Reading a nanobody interface, side chain by side chain

One tyrosine stands apart in this site on a plasmid stabilization system protein from Planctomycetota: it sits on a strand, while the rest of the site is helical. Here we compare mutants of a 119-residue nanobody designed against that surface. Every structure and outcome is computed, with no lab measurement behind it.

The target, possibly one domain of the full protein: MAEVVYAPEADDDLESIVGYIARDKPTAAREWLLKLRETCETIATQSGVGEERKGFGIPGCSSFSVGQYVVFFRPIEGGIEVSRVIHGSRDM

The starting nanobody: EVQLLESGGGEVQPGGSLRLSCAASGFTFSDAMMSWYRQAPGKQREWVSVIYRKGRTEYAESVKGRFTISRDNAKNTLYLQMSSLRAEDTAVYYCAKIAIDDVELDIYWGQGTLVTVKP

Backbone model:
């Protein structure tokens, strides 16, 4: 099975996003997190998915959207590493 | 089994203080994001405060500056220190664990503890 590794910064991003959504809509926060993890697992099995992001200074960095959030990731042996998860309207 | 047990509620005069506690078991407490919510009669449950795994805190605007959330990971206990209480703070207060681990994607709630601020 393909591996998904979350960098410390990505873990913090996920926690913050879940906390934000759960303020008013706890069920939506759960559903968002489930969808995000599913998407990352799918991407880990399908190399070349997503958009290349040269401006972030990380070789091989790509991105994919889940709702209004952008997942930044790079390939690793056996899967991907998720580096950040950022709201799409933030400065990137 | 996740168990959350709130305590510390009671009656208090306006301007008074109370400290709520939430005893937690059935999960690794230090790995969880913990929250307080409240529900006044006839209203929807509303968010009060959150403490993240690394200790960062956030507050609803209505309680900011008056309430302080904290956690004691050695005692598996979440706290809410409430001061300058107002009649509109009257509610049942709930402790919540927000599940973000691979196994459980659910919100766990305690039974609640009643806080009554006399008018």
């Amino acid at each position: 099975m393909a591996e998904v590794v979350y960098a410390p910064e990505a873990d913090d991003d996920l926690e913050s996003i879940v906390g934000y959504i759960a303020r008013d809509k706890p069920t939506a926060a759960r559903e968002w997190l489930l969808k995000l993890r599913e998407t990352c697992e799918t991407i880990a099995t399908q190399s070349g998915v997503g958009e290349e992001r040269k401006g972030f200074g990380i070789p091989g960095c790509s991105s994919f959207s889940v709702g209004q959030y952008v997942v930044f990731f790079r390939p690793i042996e056996g899967g991907i590493e998720v580096s950040r998860v950022i709201h799409g309207s933030r400065d990137m | 089994e996740v168990q959350l047990l709130e305590s510390g509620g009671g009656e208090v005069q306006p301007g008074g203080s109370l400290r709520l506690s939430c005893a937690a078991s059935g999960f690794t407490f230090s790995d969880a994001m913990m929250s307080w919510y409240r529900q006044a009669p006839g209203k929807q449950r509303e968010w009060v405060s959150v403490i993240y795994r690394k200790g960062r805190t956030e507050y609803a605007e209505s309680v900011k500056g008056r309430f302080t959330i904290s956690r004691d990971n050695a005692k598996n206990t979440l706290y809410l220190q409430m001061s300058s209480l107002r009649a509109e703070d009257t509610a049942v207060y709930y402790c919540a664990k927000i599940a973000i681990d691979d196994v459980e994607l659910d919100i766990y709630w305690g039974q609640g503890t009643l806080v009554t601020v006399k008018p």

Each mutant is made from the baseline, the best design so far, and compared with it. Numbering runs sequentially along each chain, not by an antibody scheme. Residues belong to the nanobody unless marked as the target's, and CDR1 to CDR3 are its binding loops.

Problem: In CDR2, Y52 rests against target E15, while R53 forms a salt bridge with that glutamate and hydrogen-bonds to the backbone of target D11. Is Y52→E/R53→Y predicted to bind more strongly than the baseline?

Solution: No, it is predicted to be far weaker, with no reliable pose. Adding an acid and removing a positive charge beside an acidic patch may cause repulsion, though neither replacement is tested alone.

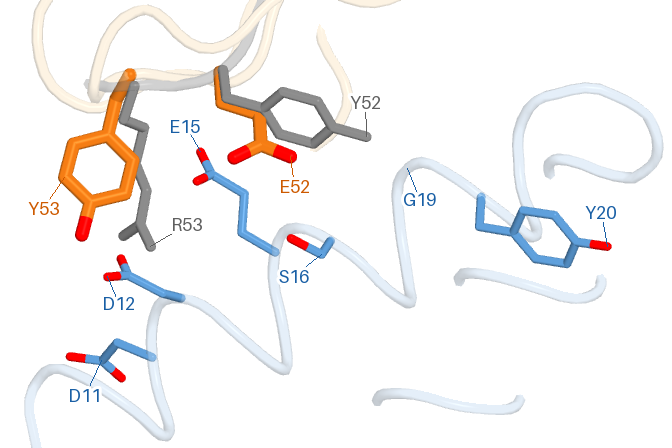
Y52→E/R53→Y laid onto the baseline's pose, with old side chains gray, new ones orange, and target D11, D12, E15, S16, G19 and Y20 blue. Dashes in these pictures mark polar contacts in a single prediction; the text follows the consensus of the predictions, so the two can differ.

Problem: In CDR3, E104 has no steady partner, and L105 touches target R30, L33 and L34. Which label fits E104→I/L105→F: beneficial, detrimental or neutral?

Solution: Beneficial, by prediction, and both join the baseline. I104 lies against target R37, F105 spans target V18, A22, P26, A29 and R30, and neighboring V103 gains target Y6, L33 and R37. Broader nonpolar packing probably explains the gain.

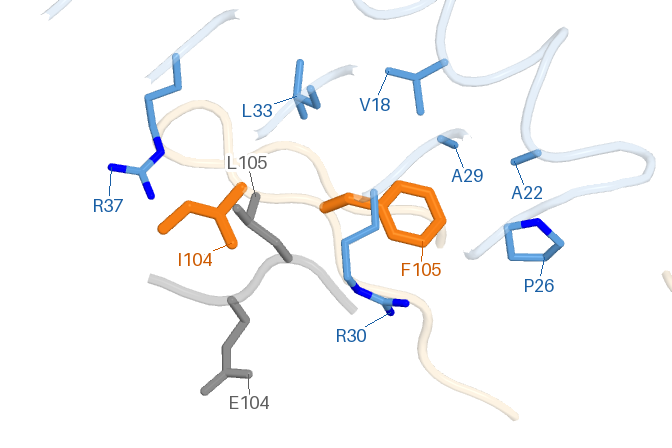
E104→I/L105→F with target V18, A22, P26, A29, R30, L33 and R37.

Problem: R53 now forms salt bridges with target D12 and E15, while D101 in CDR3 makes no lasting contact. Does R53→H/D101→E make the modelled binding less effective?

Solution: No, it is predicted to be more effective, and both are kept. H53 packs against and hydrogen-bonds to target E15, while E101 stays free. The contacts do not explain why the pair improves things despite the lost salt bridges.

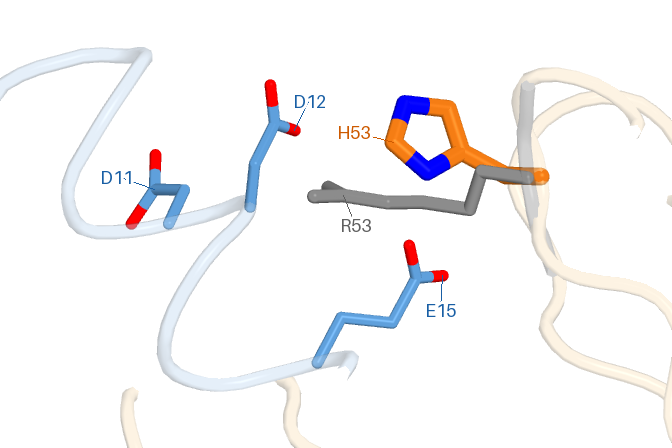
R53→H with target D11, D12 and E15.

Problem: I104 leans on target R37. What would you expect I104→D to do to binding, if anything?

Solution: Weaken it greatly, the prediction says. Despite its charge, D104 finds no steady partner, and V103 loses target Y6. Aspartate may be too short to pair with the arginine and too polar to pack along it.

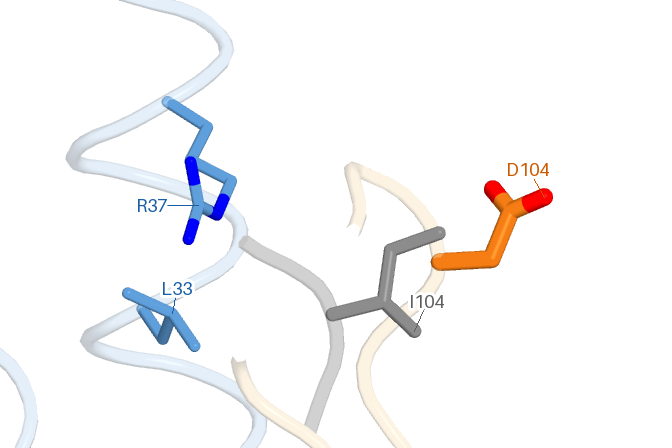
I104→D with target L33 and R37.

Problem: E58 in CDR2 forms a salt bridge with target R23. If the baseline acquires E58→Y, which way does predicted binding move?

Solution: Downward, and far. Y58 packs against that arginine without the charge pairing. Y52 gains a hydrogen bond to target S16, but R56 loses its own, and H53's backbone releases target E15. These losses may outweigh the gains in this baseline.

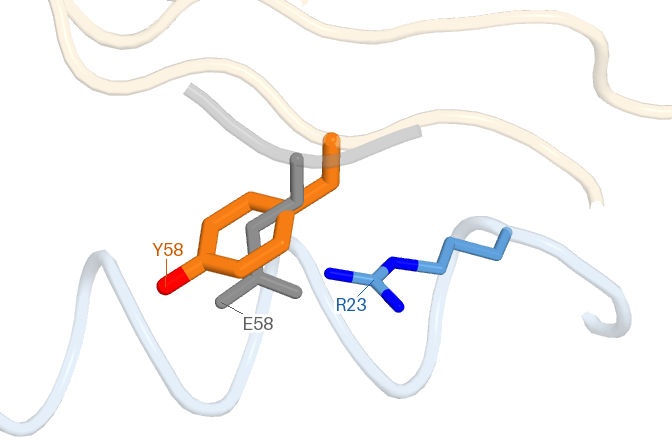
E58→Y with target R23.

Problem: Y52 lies across target E15 and S16. Is the Y52→N mutant expected to be a stronger binder?

Solution: No, the prediction is far weaker. N52 only grazes target E15, and neighbors H53 and K54 lose packing too. The large ring probably helps seat this stretch of CDR2 on the helix.

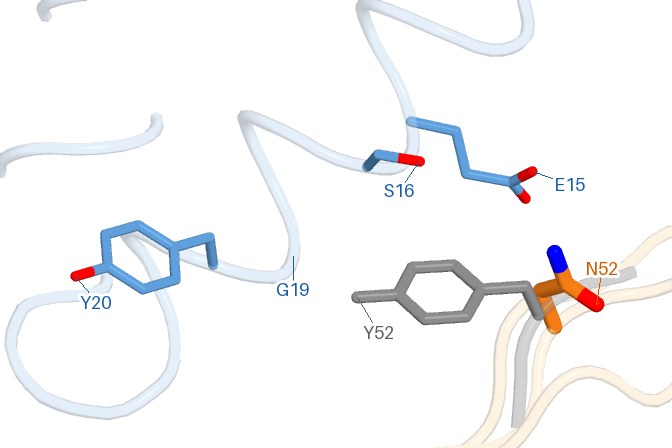
Y52→N with target E15, S16, G19 and Y20.

Problem: K54 in CDR2 pairs with the charge of target D12, and D102 in CDR3 just brushes target R37. Would you label K54→Y/D102→W beneficial, detrimental or neutral?

Solution: Strongly detrimental in the prediction, which yields no dependable pose. Trading two complementary charges for bulky rings is a plausible cause, but their shares cannot be separated.

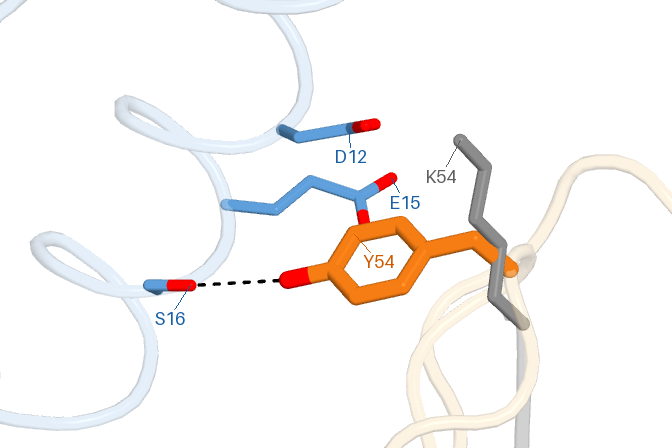
K54→Y with target D12, E15 and S16.

Problem: F105 covers target V18, A22, P26, A29 and R30. Does F105→L leave the nanobody less effective at binding in the prediction?

Solution: Yes, less effective. L105 keeps target V18, A29 and R30, with a backbone hydrogen bond to the last, but misses target A22 and P26. Leucine seems too small to cover the whole patch.

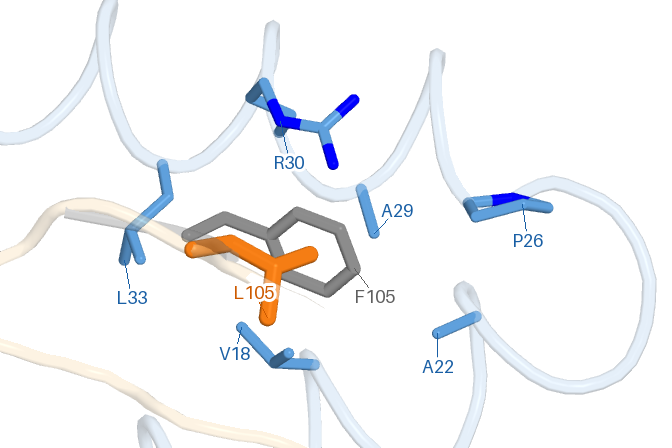
F105→L with target V18, A22, P26, A29, R30 and L33.

Problem: M33 in CDR1 touches target E15 and G19, and V103 nestles among target Y6, L33 and R37. What effect on binding would you expect from M33→K/V103→L?

Solution: A large predicted weakening, with no trustworthy pose to inspect. Lysine may be costly to bury, or leucine may fit poorly, and the pair cannot tell us which.

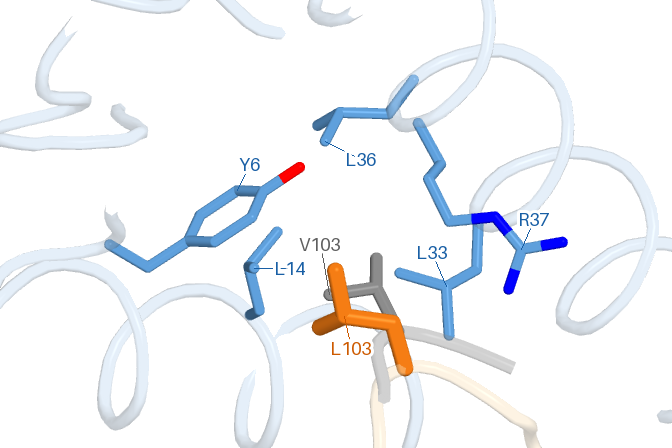
V103→L with target Y6, L14, L33, L36 and R37.

Problem: R56 in CDR2 hydrogen-bonds to target S16, and F105 fills the patch between target V18 and R30. Suppose the baseline takes on R56→N/F105→H: where does modelled binding go?

Solution: Steeply downward, and the pose shifts. N56 has no steady contact, H105 makes only a backbone hydrogen bond to target R30, and V103 loses its packing. A shorter reach at 56 and a more polar ring at 105 could both contribute.

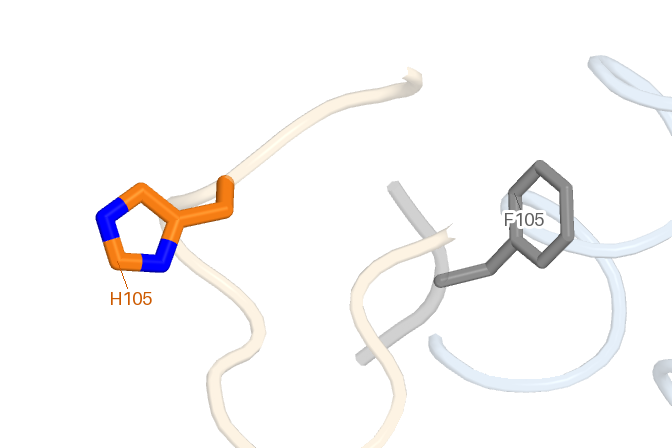
F105→H, with the baseline laid onto the mutant's pose.

Problem: I98 in CDR3 only skims target V18. Is I98→L a stronger predicted binder than the baseline?

Solution: Yes, stronger, and it becomes the baseline. L98 itself makes no steady contact, but D102's backbone now bonds to target R37 and I107 meets target P26, while I100 loses target L14. The benefit looks indirect, perhaps through the way the loop settles.

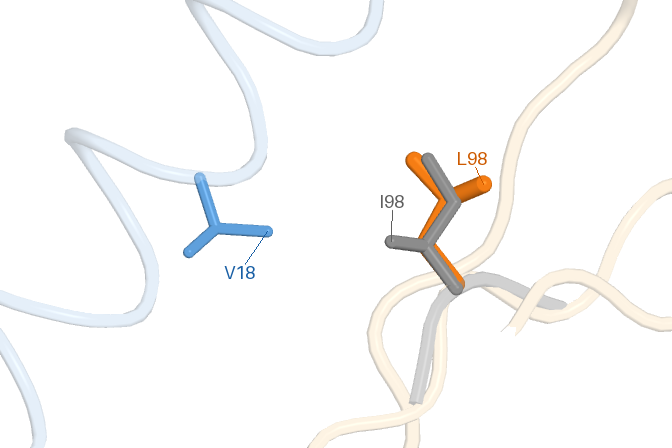
I98→L with target V18.

Problem: I100 in CDR3 sits against target V18 and L33. Is I100→L best called beneficial, detrimental or neutral?

Solution: Detrimental, as computed. L100 touches target L14, E15 and L33 but leaves target V18. The E58 salt bridge and D102's backbone bond also go. The two side chains are the same size, so their branching probably matters.

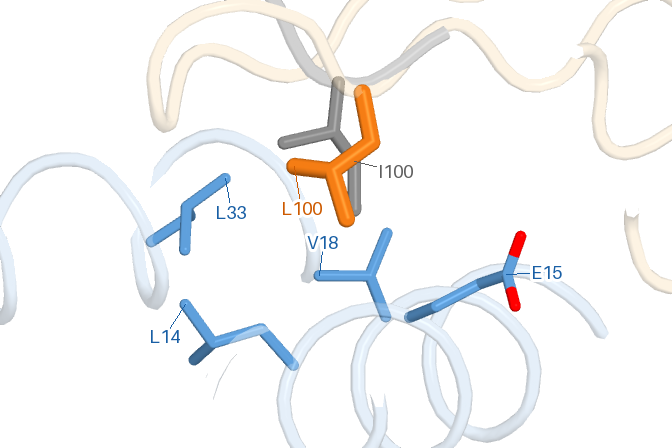
I100→L with target L14, E15, V18 and L33.

Problem: I104 lies along target R37, and F105 reaches across to target A22 and P26. Does I104→E/F105→L make predicted binding less effective?

Solution: Yes, less effective. L105 again misses target A22 and P26. E104, unlike the shorter aspartate, packs against target R37 and forms a salt bridge with it. Since F105→L alone also hurts, leucine may account for much of the decline.

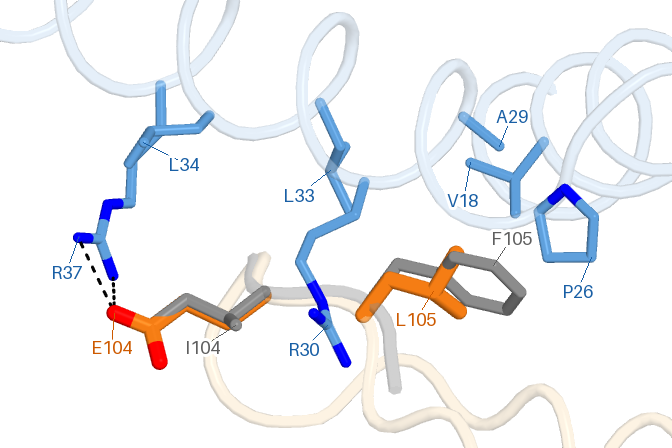
I104→E/F105→L with target V18, P26, A29, R30, L33, L34 and R37.

Problem: I107, near the end of CDR3, rests on target P26. What, if anything, should I107→P do to binding?

Solution: It is predicted to weaken it sharply. P107 scarcely reaches target P26, and D102's bond to target R37 disappears. Proline offers less reach, and its constrained backbone may distort the loop.

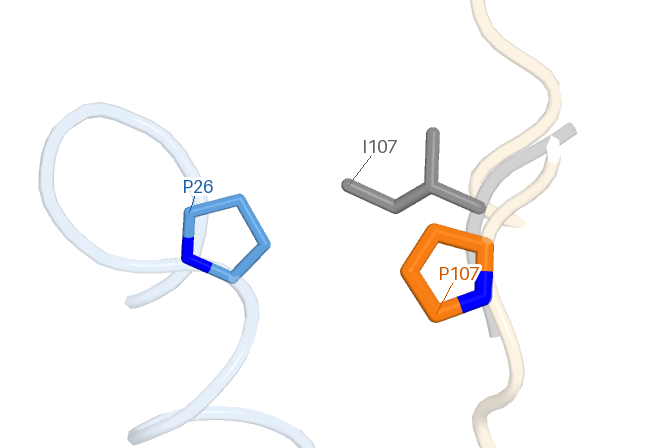
I107→P with target P26.

Problem: D102 hydrogen-bonds to target R37 through its own backbone. With D102→E in the baseline, which way would binding move?

Solution: Probably nowhere: the prediction stays about flat, and the baseline keeps D102. E102 makes the same backbone bond, which presumably depends little on the acid's length.

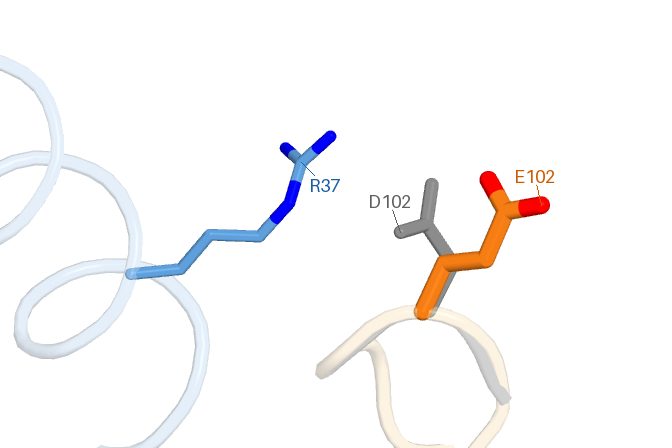
D102→E with target R37.

Problem: The ring of F105 contacts target V18, A22, P26, A29 and R30, and its backbone bonds to that arginine. Is F105→M predicted to be the stronger binder?

Solution: No, far weaker. M105 loses target A22, P26 and the backbone bond, while D106 loses its salt bridge to target R30. A flexible nonpolar chain seems a poor substitute for a broad, rigid ring.

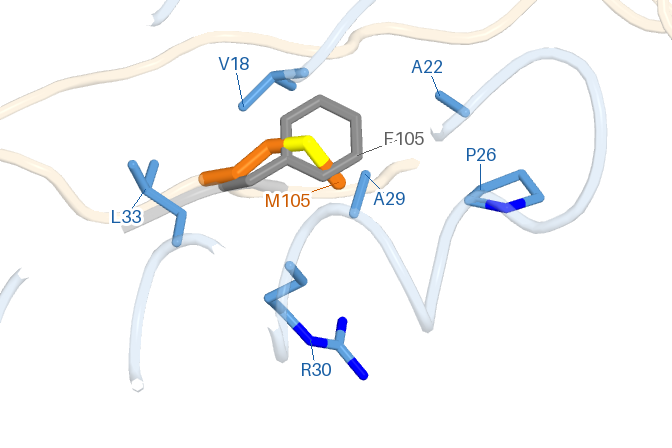
F105→M with target V18, A22, P26, A29, R30 and L33.

Problem: E58 pairs with target R23, and V103 touches target Y6, L33 and R37. Which label suits E58→Y/V103→I: beneficial, detrimental or neutral?

Solution: About neutral in the prediction, so neither is kept. Y58 again packs against target R23, and I103 keeps valine's partners. E58→Y alone is very costly on the earlier baseline, so I103 or the now-present L98 may compensate, but the contacts do not show how.

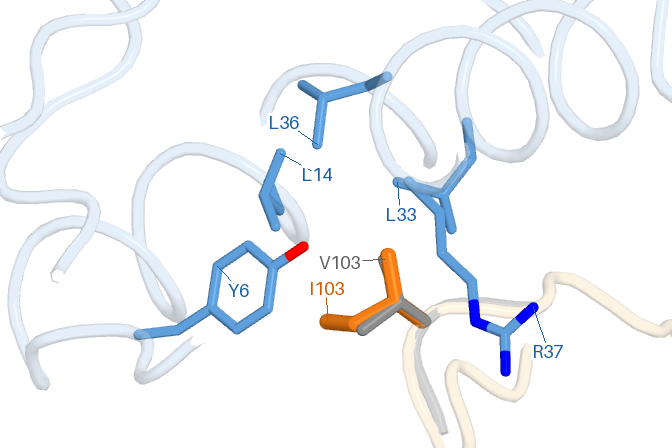
V103→I with target Y6, L14, L33, L36 and R37.

Problem: Y52 covers target E15 and S16, and F105 occupies the patch around target A22 and P26. Does Y52→H/F105→Y render modelled binding less effective?

Solution: Yes, far less, and no convincing pose emerges. Histidine may cover too little of the helix, or tyrosine's hydroxyl may suit the nonpolar patch poorly. Neither is tested alone.

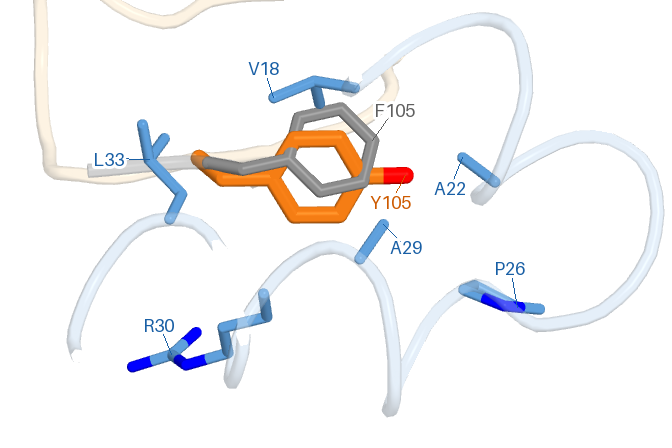
F105→Y with target V18, A22, P26, A29, R30 and L33.

The best design overall carries R53→H/I98→L/D101→E/E104→I/L105→F. It ranks far above the start, and its interface is predicted with confidence.

Its sequence: EVQLLESGGGEVQPGGSLRLSCAASGFTFSDAMMSWYRQAPGKQREWVSVIYHKGRTEYAESVKGRFTISRDNAKNTLYLQMSSLRAEDTAVYYCAKLAIEDVIFDIYWGQGTLVTVKP

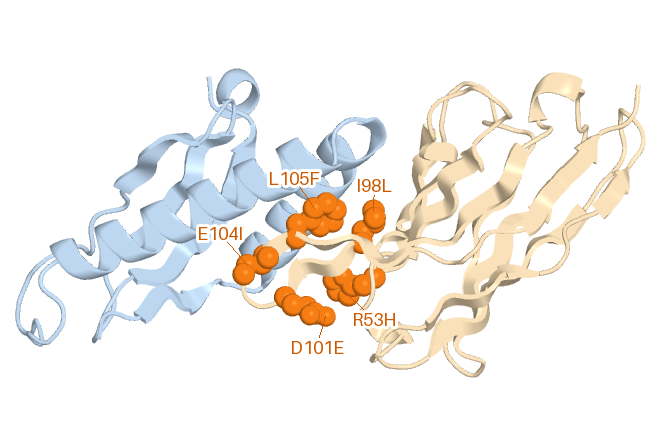
The whole final complex, with the target pale blue, the nanobody pale orange, and side chains that differ from the start as orange spheres.

So what does this target want? The predictions favor a closely fitted, nonpolar CDR3. Phenylalanine at 105 covers the patch between target V18 and R30 better than leucine or methionine. Around it they favor isoleucine at 100, 104 and 107, against target V18 and L33, target R37 and target P26 respectively. Valine, or perhaps isoleucine, suits 103 beside target Y6, and leucine at 98 appears to help indirectly. Either acid serves at 102.

In CDR2, the predictions favor tyrosine at 52 against target E15 and S16, supported by polar neighbors. The best design matches H53 with target E15, K54 with target D12 and R56 with target S16, though none of these is isolated by a mutant. Acids at 58 and, in CDR3, 106 answer target R23 and R30, with the need for E58 apparently depending on context.

The predictions argue against asparagine at 52, leucine at 100, aspartate at 104, proline at 107 and losing the ring at 105. Hydrophobicity alone appears not to be enough here: each side chain also needs the shape and reach to fit its part of the helical surface.